# Designing an antibody Fv against a thioredoxin-like fold protein

The target is a thioredoxin-like fold domain-containing protein from a marine sediment metagenome.

Target sequence: MKPNKVSITIISIPDCPPCDKLKIIIDDLLANNKFLKKYVTEVSIKRFSKKHNEFPVFQIYNNETGNLVYEVIGCYGQATVFWKLIKWIMPNGK

Starting Fv, numbered sequentially along each chain: VH: EVQLAESGGGLVQPGGSLRLSCAASGFDFGNQTIHWVRQVTGNGLEWVSTIWWMSFTTYSDSVKGRFTVSRENAKNALFLQINGLRAGDTAVYYCARFFVRNGEVLRLWGRGTLVTVSS VL: DIQMTQSPSSLSASLGDRVTITCRASQTTDFGVNWYQQKPGKAPKLLIYGDDDLPIGVPSRFSGSGSGTDFTLTISSLQPEDFATYYCQQGTRSPLKTFGQGTRLEIK

Computed backbone of the complex, before any changes:
């Protein structure tokens, strides 16, 4: 099974502690895992739109298709973020 | 039907304390972001505090160090501990959730609970 | 923090009148302003979000507009149920930090 390259988007607002925490979790994962660093090619922080009312929003895109493959509202612990990234880098390959 | 309900208000002397509650029905608080907002009778609304995902908390400058918000998921409730109360803290206290359901922007407020600080 | 200043602080108007309430932010807001209606003894109700969007169930006589630091709420034809206090709020979705001081609308 060929790994997918993915991009992460965090939709955030100013003065949002869990938005900041999610960014820190992702940066730490990428700094300490060479596999994730290879396959997570972009981490973007984007401003919210009128339709976003809870934050952060954590998104994973598949780079080949350009499709949004995962979206969740909230901030989760490092282990959860790690396994979601693995799931979409290596679907059915675990 | 989703609802919020505040309780625990009452009459208190200056310097006193109260513990306000916000209970949810029709949904689980879980890690949801919830706000406390207060209103002095005949005056405007003032943001008090927010409890965020992972139970991060933020407070307005007027209440920092005196107020503490906490979450008890087993009770599906939030609490606002309000200490060192002053006359300026007399207000109706609301808890509120701002969210989207089925594409619809919703601003859910409770009915409020009155805190009166006697002079 | 952004300061929100409403004007007028109160006004009286007749049924059928067009009413305009203004809100000024001390600096540019990221997503405009929200407007709330509050009737005595009730919690605030969202009327307008993001300057000009109406939630489902809000009558079309309500509209919002504005840009930069100056925003308006307009009621095109005042109805008896529109007696209330109206608040603007900076449009940053969460946390909601600053509200205007309110405008009390009385019906003659």
């Amino acid at each position: 099974m060929k790994p997918n390259k993915v991009s992460i988007t965090i939709i955030s607002i100013p003065d949002c502690p869990p938005c900041d925490k999610l960014k820190i979790i992702i940066d730490d994962l990428l700094a300490n895992n060479k596999f994730l660093k290879k396959y997570v090619t972009e981490v973007s922080i984007k401003r919210f739109s009128k339709k976003h009312n809870e934050f952060p929003v954590f998104q994973i895109y598949n780079n080949e298709t350009g499709n949004l493959v995962y979206e969740v509202i909230g901030c989760y612990g490092q282990a959860t973020v790690f396994w979601k990234l693995i799931k979409w880098i290596m679907p059915n390959g675990k | 039907e989703v609802q919020l309900a505040e309780s625990g208000g009452g009459l208190v002397q200056p310097g006193g304390s109260l513990r306000l509650s916000c209970a949810a029905s029709g949904f689980d608080f879980g890690n949801q972001t919830i706000h406390w907002v207060r209103q002095v009778t005949g005056n405007g609304l003032e943001w008090v505090s927010t409890i965020w995902w992972m139970s991060f908390t933020t407070y307005s400058d007027s209440v920092k160090g005196r107020f503490t918000v906490s979450r008890e998921n087993a009770k599906n409730a939030l609490f606002l501990q309000i200490n060192g109360l002053r006359a300026g803290d007399t207000a109706v206290y609301y808890c509120a959730r701002f969210f989207v359901r089925n594409g619809e922007v919703l601003r859910l407020w409770g009915r409020g609970t009155l805190v009166t600080v006697s002079s | 923090d952004i300061q929100m200043t409403q004007s007028p602080s109160s006004l009286s108007a007749s049924l059928g009148d067009r009413v305009t309430i203004t809100c000024r932010a001390s600096q540019t807001t990221d997503f405009g302003v929200n407007w709330y209606q509050q009737k005595p003894g009730k919690a605030p109700k969202l009327l307008i979000y993001g300057d000009d969007d109406l939630p489902i169930g809000v009558p079309s006589r309500f509209s919002g507009s504005g840009s930069g630091t100056d925003f308006t709420l307009t009621i095109s034809s005042l109805q008896p149920e529109d007696f209330a206090t109206y608040y603007c709020q900076q449009g940053t979705r969460s946390p909601l930090k600053t509200f205007g001081q309110g405008t009390r609308l009385e019906i003659k």

All structures and effects described here were computed, and none was measured experimentally.

## Candidate 1

Heavy-chain F56A with light-chain D30T/G50D/S94D sharply decreased predicted affinity relative to the starting design. No reliable complex could be modelled. Heavy-chain F56 had covered target P17, P18 and K21, and light-chain D30 had formed a salt bridge with target R47. Light-chain G50 had hydrogen-bonded through its backbone to target K50, while S94 grazed target I13 and P14. Losing the ring or the charge could have mattered, but neither was tested alone.

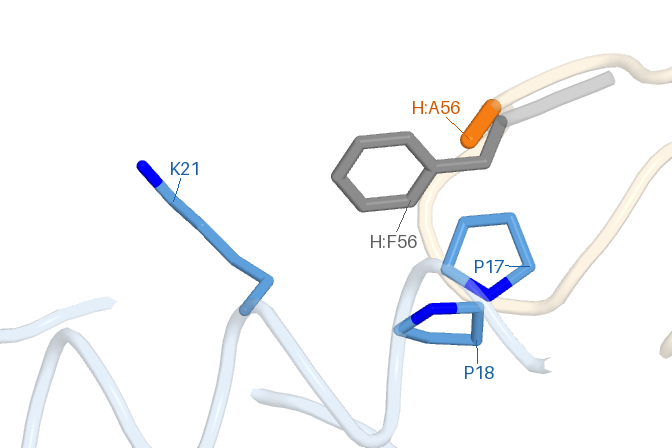
Heavy-chain F56A on the earlier pose beside target P17, P18 and K21, with the old side chain gray, the new one orange and the target blue. The close-ups each come from a single predicted structure, whose polar contacts are dashed; some don't hold up in repeat predictions, and the text doesn't count them.

## Candidate 2

With heavy-chain F98Y and light-chain K97R, predicted affinity fell far below that of the start. The binder's placement became uncertain. Both changes were conservative, F98 had only brushed target N53 and E54, and K97 had lacked a lasting contact, so the contacts do not explain the loss.

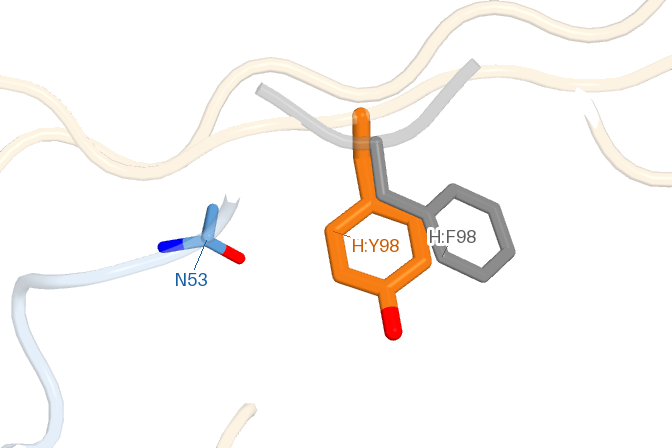
Heavy-chain F98Y on the earlier pose beside target N53.

## Candidate 3

Heavy-chain F98Y paired with light-chain R93E caused a large decrease in predicted affinity. Again there was no dependable model. R93 had lain against target F48, K50, N53 and F55 and hydrogen-bonded to the K50 backbone. Glutamate is shorter and cannot donate that bond, although F98Y may also have contributed.

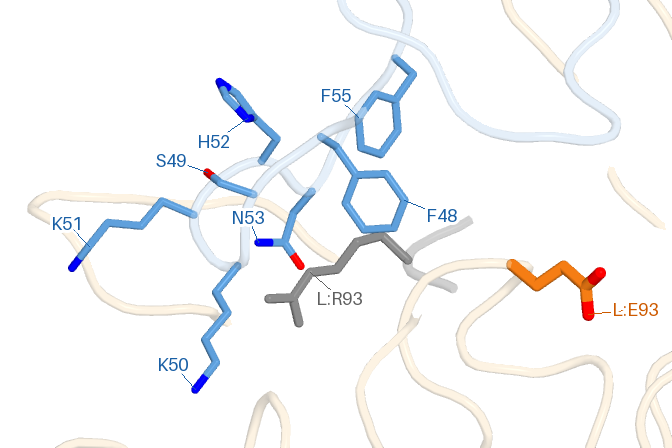
Light-chain R93E on the earlier pose beside target F48, K50, N53 and F55.

## Candidate 4

Heavy-chain Q32R/R107Y with light-chain F31Y/T92R increased predicted affinity, and this became the best design so far.

Where heavy-chain Q32 had grazed target E54, arginine formed a salt bridge, and heavy-chain T33 and W53 gained hydrogen bonds to the same glutamate. Light-chain Y31 stayed against target F48 and, now carrying a hydroxyl, bonded to the target R47 backbone. Light-chain R92 reached target K50 and bonded to its backbone, whereas threonine had only skimmed target F48.

These gains apparently outweighed the losses, which included the heavy-chain R107 hydrogen bond to target N53 and the light-chain D30 salt bridge. No single change can take the credit.

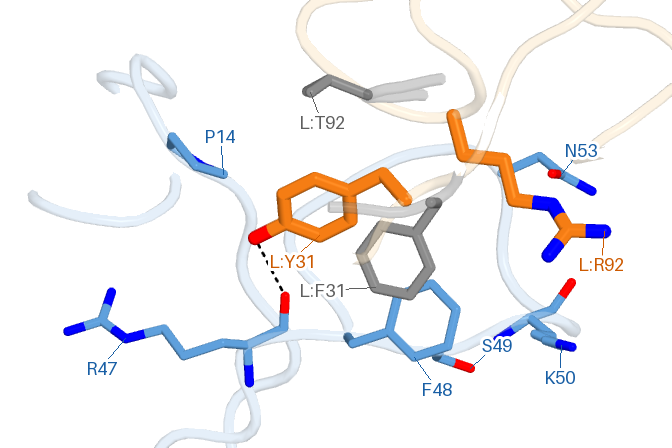
Light-chain F31Y/T92R beside target R47, F48, S49 and K50.

## Candidate 5

Predicted affinity decreased from candidate 4 with heavy-chain W53F and light-chain D30N. W53 had spanned target P18, E54, I73, G74 and Y76 and hydrogen-bonded to E54. Phenylalanine, smaller and lacking the indole NH, touched only E54 and I73. The pose shifted, and heavy-chain M54 left target C75. Light-chain D30 had given up only a faint contact with target F48, making the tryptophan the likelier cause.

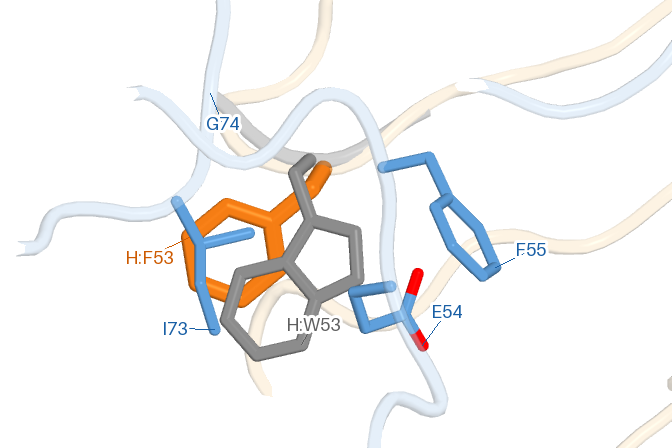
Heavy-chain W53F beside target E54, I73 and G74, with the old binder laid onto the new pose.

## Candidate 6

Heavy-chain W53T with light-chain R92K also lowered predicted affinity. Threonine touched target G74 and bonded to the target C75 backbone, but lost the tryptophan's wider coverage and its bond to target E54. Lysine gave up the arginine's hold on target K50 and merely brushed target P14. Either loss could account for the result.

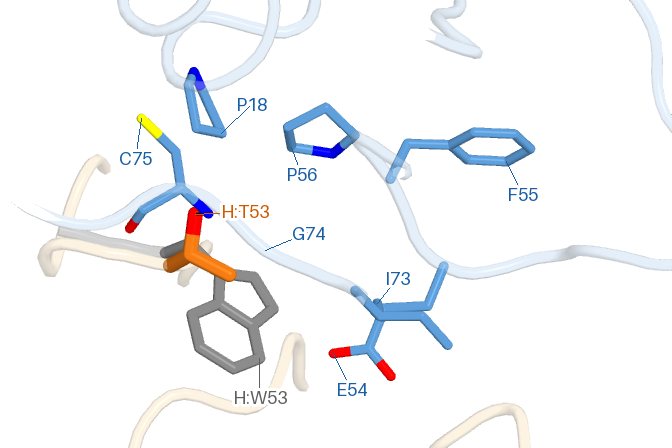
Heavy-chain W53T beside target P18, E54, G74 and C75.

## Candidate 7

The combination of heavy-chain F56D and light-chain K97L decreased predicted affinity. Aspartate stayed near target P17 and made a salt bridge with target K21, but no longer covered target P18. Leucine lost the lysine's slight contact with target D15. An exposed salt bridge may be a poor trade for an aromatic ring lying over two prolines.

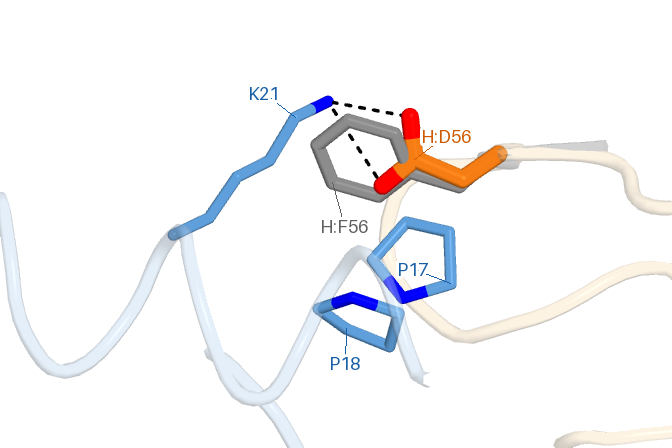
Heavy-chain F56D beside target P17, P18 and K21.

## Candidate 8

Light-chain Y49R/P95K brought a steep decrease in predicted affinity. Framework residue Y49 had rested against target N53 and hydrogen-bonded to it. Arginine kept a bond to N53 and added one to the target K50 backbone, but lost the packing. K95 lay against target D15, where proline had grazed target I13. These contacts hardly explain so large a loss, though extra positive charge near the target's lysines or a looser CDR-L3 might.

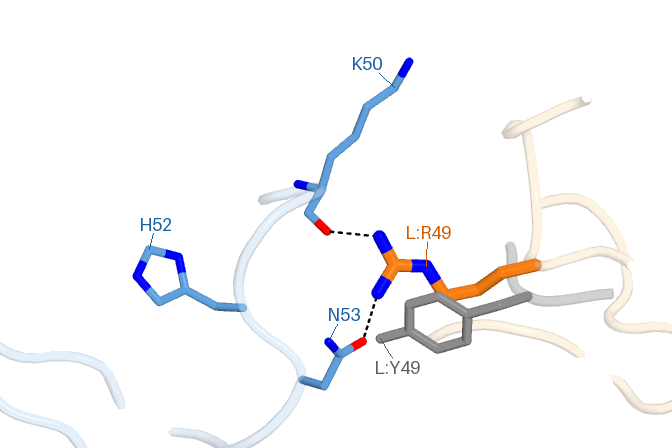
Light-chain Y49R beside target K50, H52 and N53.

## Candidate 9

Predicted affinity dropped sharply with heavy-chain M54S/F56S/F98R and light-chain P95G. The complex could not be modelled with confidence. Heavy-chain M54 had contacted target C75, F56 had covered target P17, P18 and K21, and F98 had met target N53. Making all three polar probably removed too much hydrophobic surface, while glycine may have loosened the light-chain loop near target I13.

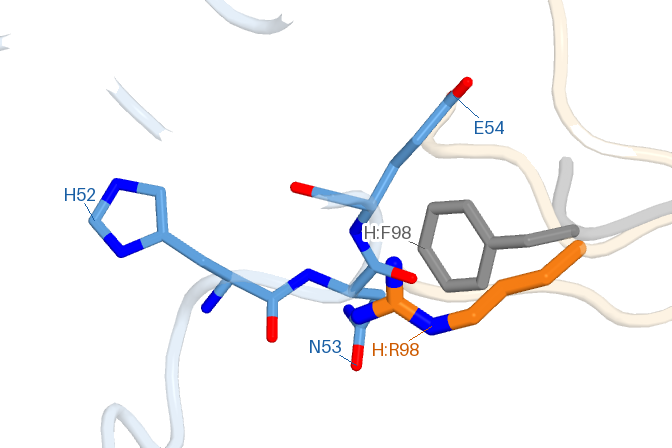
Heavy-chain F98R on the earlier pose beside target H52, N53 and E54.

## Candidate 10

Heavy-chain R32Y/W52R greatly decreased predicted affinity. No credible pose emerged. Tyrosine could not reproduce the R32 salt bridge to target E54, and a flexible, charged arginine seems ill-suited to the largely nonpolar patch of target I13, C16, P17 and P18 that W52 had covered.

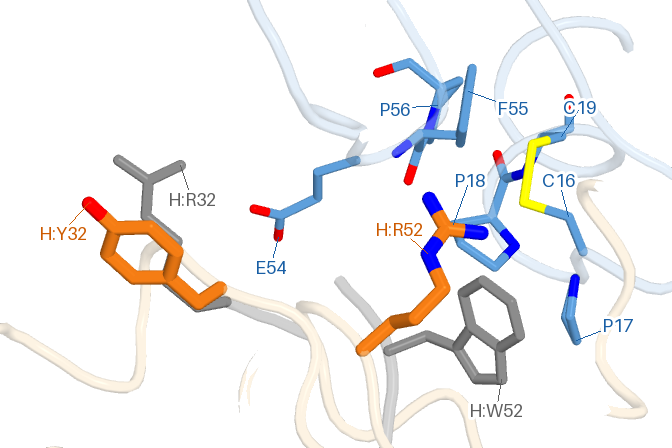
Heavy-chain R32Y/W52R on the earlier pose beside target C16, P17, P18 and E54.

## Candidate 11

Heavy-chain F98Y and light-chain R93E, now applied to candidate 4, increased predicted affinity. Both were carried forward in the best design so far. Y98 met target N53 as phenylalanine had, and E93 made no persistent contact. Light-chain Y31 gained contact with target S49, while light-chain Y49 lost target N53.

The same pair had been costly in candidate 3, when R93 was central to the interface. In candidate 4 it only skimmed target I13 and P14, so it was probably dispensable. The gain itself is less clear, although reduced positive charge may suit the target's basic R47–K51 stretch.

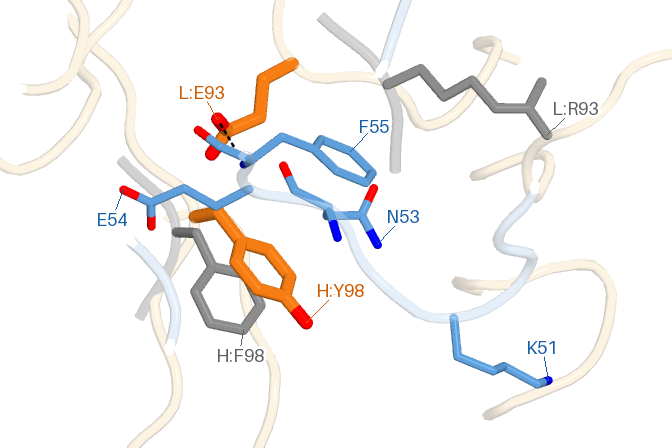
Heavy-chain F98Y and light-chain R93E beside target K51, N53, E54 and F55, with the old binder laid onto the new pose.

## Candidate 12

Compared with candidate 11, heavy-chain R32Y/W52S/F56S with light-chain D30E produced a large decrease in predicted affinity. The binding mode was left unresolved. The heavy-chain changes removed the charge paired with target E54 and two rings over target P17 and P18, probably too much to lose together. Light-chain D30 had touched target F48 and shared a backbone hydrogen bond with target S49.

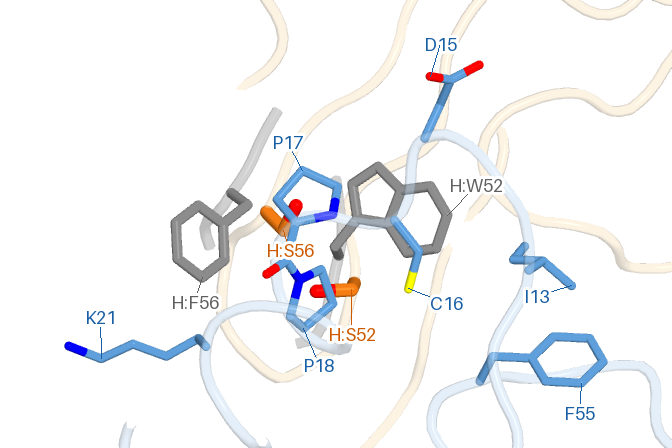
Heavy-chain W52S/F56S on the earlier pose beside target I13, C16, P17, P18 and K21.

## Candidate 13

Heavy-chain M54Q with light-chain D30F/D53E/E93I strongly decreased predicted affinity. Light-chain I93 gained contacts with target I13, N53 and F55, but the other sites lost ground. Heavy-chain Q54 only grazed target C75, whereas methionine had reached target K21, C75 and Y76. Light-chain F30 lost the backbone bond to target S49, and E53 lost the salt bridge to target K51 despite keeping its charge. Heavy-chain R32 and W53 also lost their bonds to target E54. The new hydrophobic contacts apparently could not compensate.

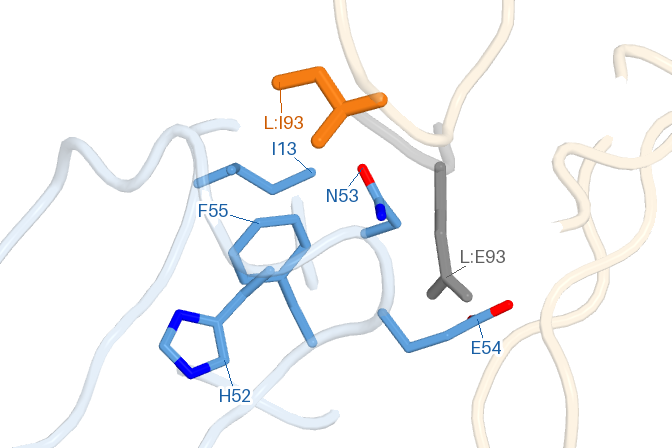
Light-chain E93I beside target I13, N53 and F55.

## Candidate 14

Predicted affinity increased with heavy-chain I34V and light-chain K97R, making this the best design so far. Lysine had made no lasting contact, but arginine, with its longer reach, formed a salt bridge with target D15. Light-chain P95 also settled against target N53 and F55. Heavy-chain position 34 had no steady contact before or after, so the salt bridge is the more visible explanation, though an indirect effect of valine remains possible. K97R had been part of the large loss in candidate 2, which suggests that its value depended on the surrounding design.

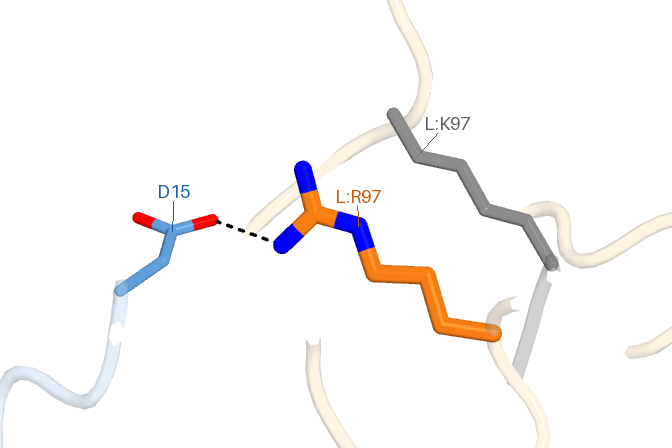
Light-chain K97R beside target D15.

## Candidate 15

Against candidate 14, heavy-chain T33N/W52S caused predicted affinity to fall steeply. No trustworthy complex was obtained. T33 had rested against target E54 and bonded to it through its backbone, which asparagine could in principle also do. Serine, however, could hardly cover target I13, C16, P17 and P18 as W52 had, making it the likelier cause.

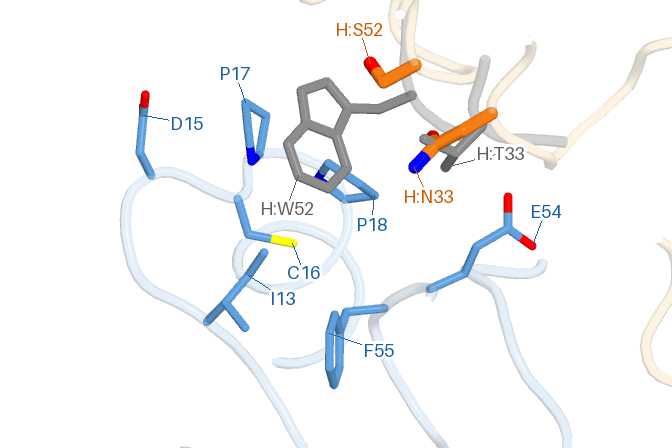
Heavy-chain T33N/W52S beside target I13, C16, P17, P18 and E54.

## Candidate 16

Heavy-chain R32E with light-chain S94T decreased predicted affinity by a wide margin. The model gave no reliable placement. S94 had only brushed target I13, whereas R32 had paired with target E54. Reversing that charge probably turned attraction into repulsion.

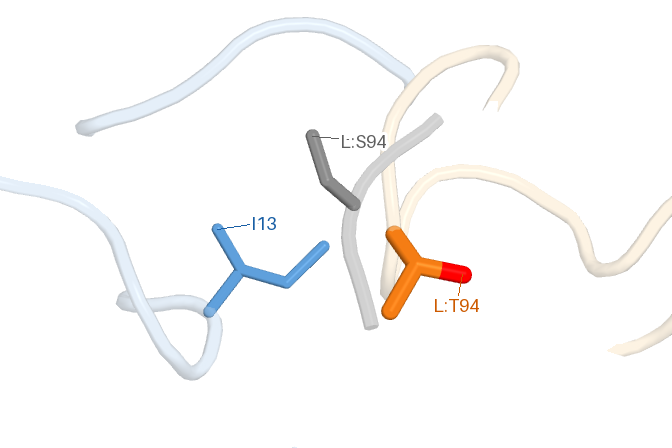
Light-chain S94T on the earlier pose beside target I13.

## The final design

Candidate 14 was the best overall, with a confidently modelled interface and a large increase in predicted affinity over the start. It carried heavy-chain Q32R/I34V/F98Y/R107Y and light-chain F31Y/T92R/R93E/K97R.

Final sequence: VH: EVQLAESGGGLVQPGGSLRLSCAASGFDFGNRTVHWVRQVTGNGLEWVSTIWWMSFTTYSDSVKGRFTVSRENAKNALFLQINGLRAGDTAVYYCARYFVRNGEVLYLWGRGTLVTVSS VL: DIQMTQSPSSLSASLGDRVTITCRASQTTDYGVNWYQQKPGKAPKLLIYGDDDLPIGVPSRFSGSGSGTDFTLTISSLQPEDFATYYCQQGRESPLRTFGQGTRLEIK

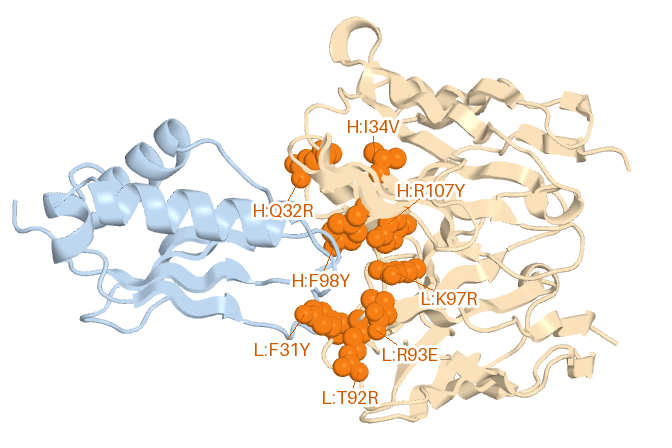
The final complex, with the target pale blue, the binder pale orange and side chains that differ from the start shown as orange spheres.

## What the predictions favor against this target

The predictions favor large hydrophobic side chains over target C16–P18 and I73–Y76, supplied by heavy-chain W52, W53, M54 and F56. Every candidate that replaced one of these had lower predicted affinity, although always alongside other changes.

Target E54 is best met by a positive charge and hydrogen-bond donors: heavy-chain R32, the T33 backbone and the W53 indole. Beside it, target N53 accepts heavy-chain Y98 and Y107, with light-chain N34 and P95.

On the light chain, the models favor tyrosine at 31, covering target I13, P14, F48 and F55 and bonding to the target S12 and R47 backbones. The D30 and G32 backbones pair with target S49. Light-chain D51, D52 and D53 complement target K50 and K51, and light-chain R97 complements target D15.

The results argue against shrinking the CDR-H2 aromatics or making them polar, removing the positive charge facing target E54, and gaining one contact at the expense of several. Changes at the edge of the interface are worth retesting once nearby contacts have moved.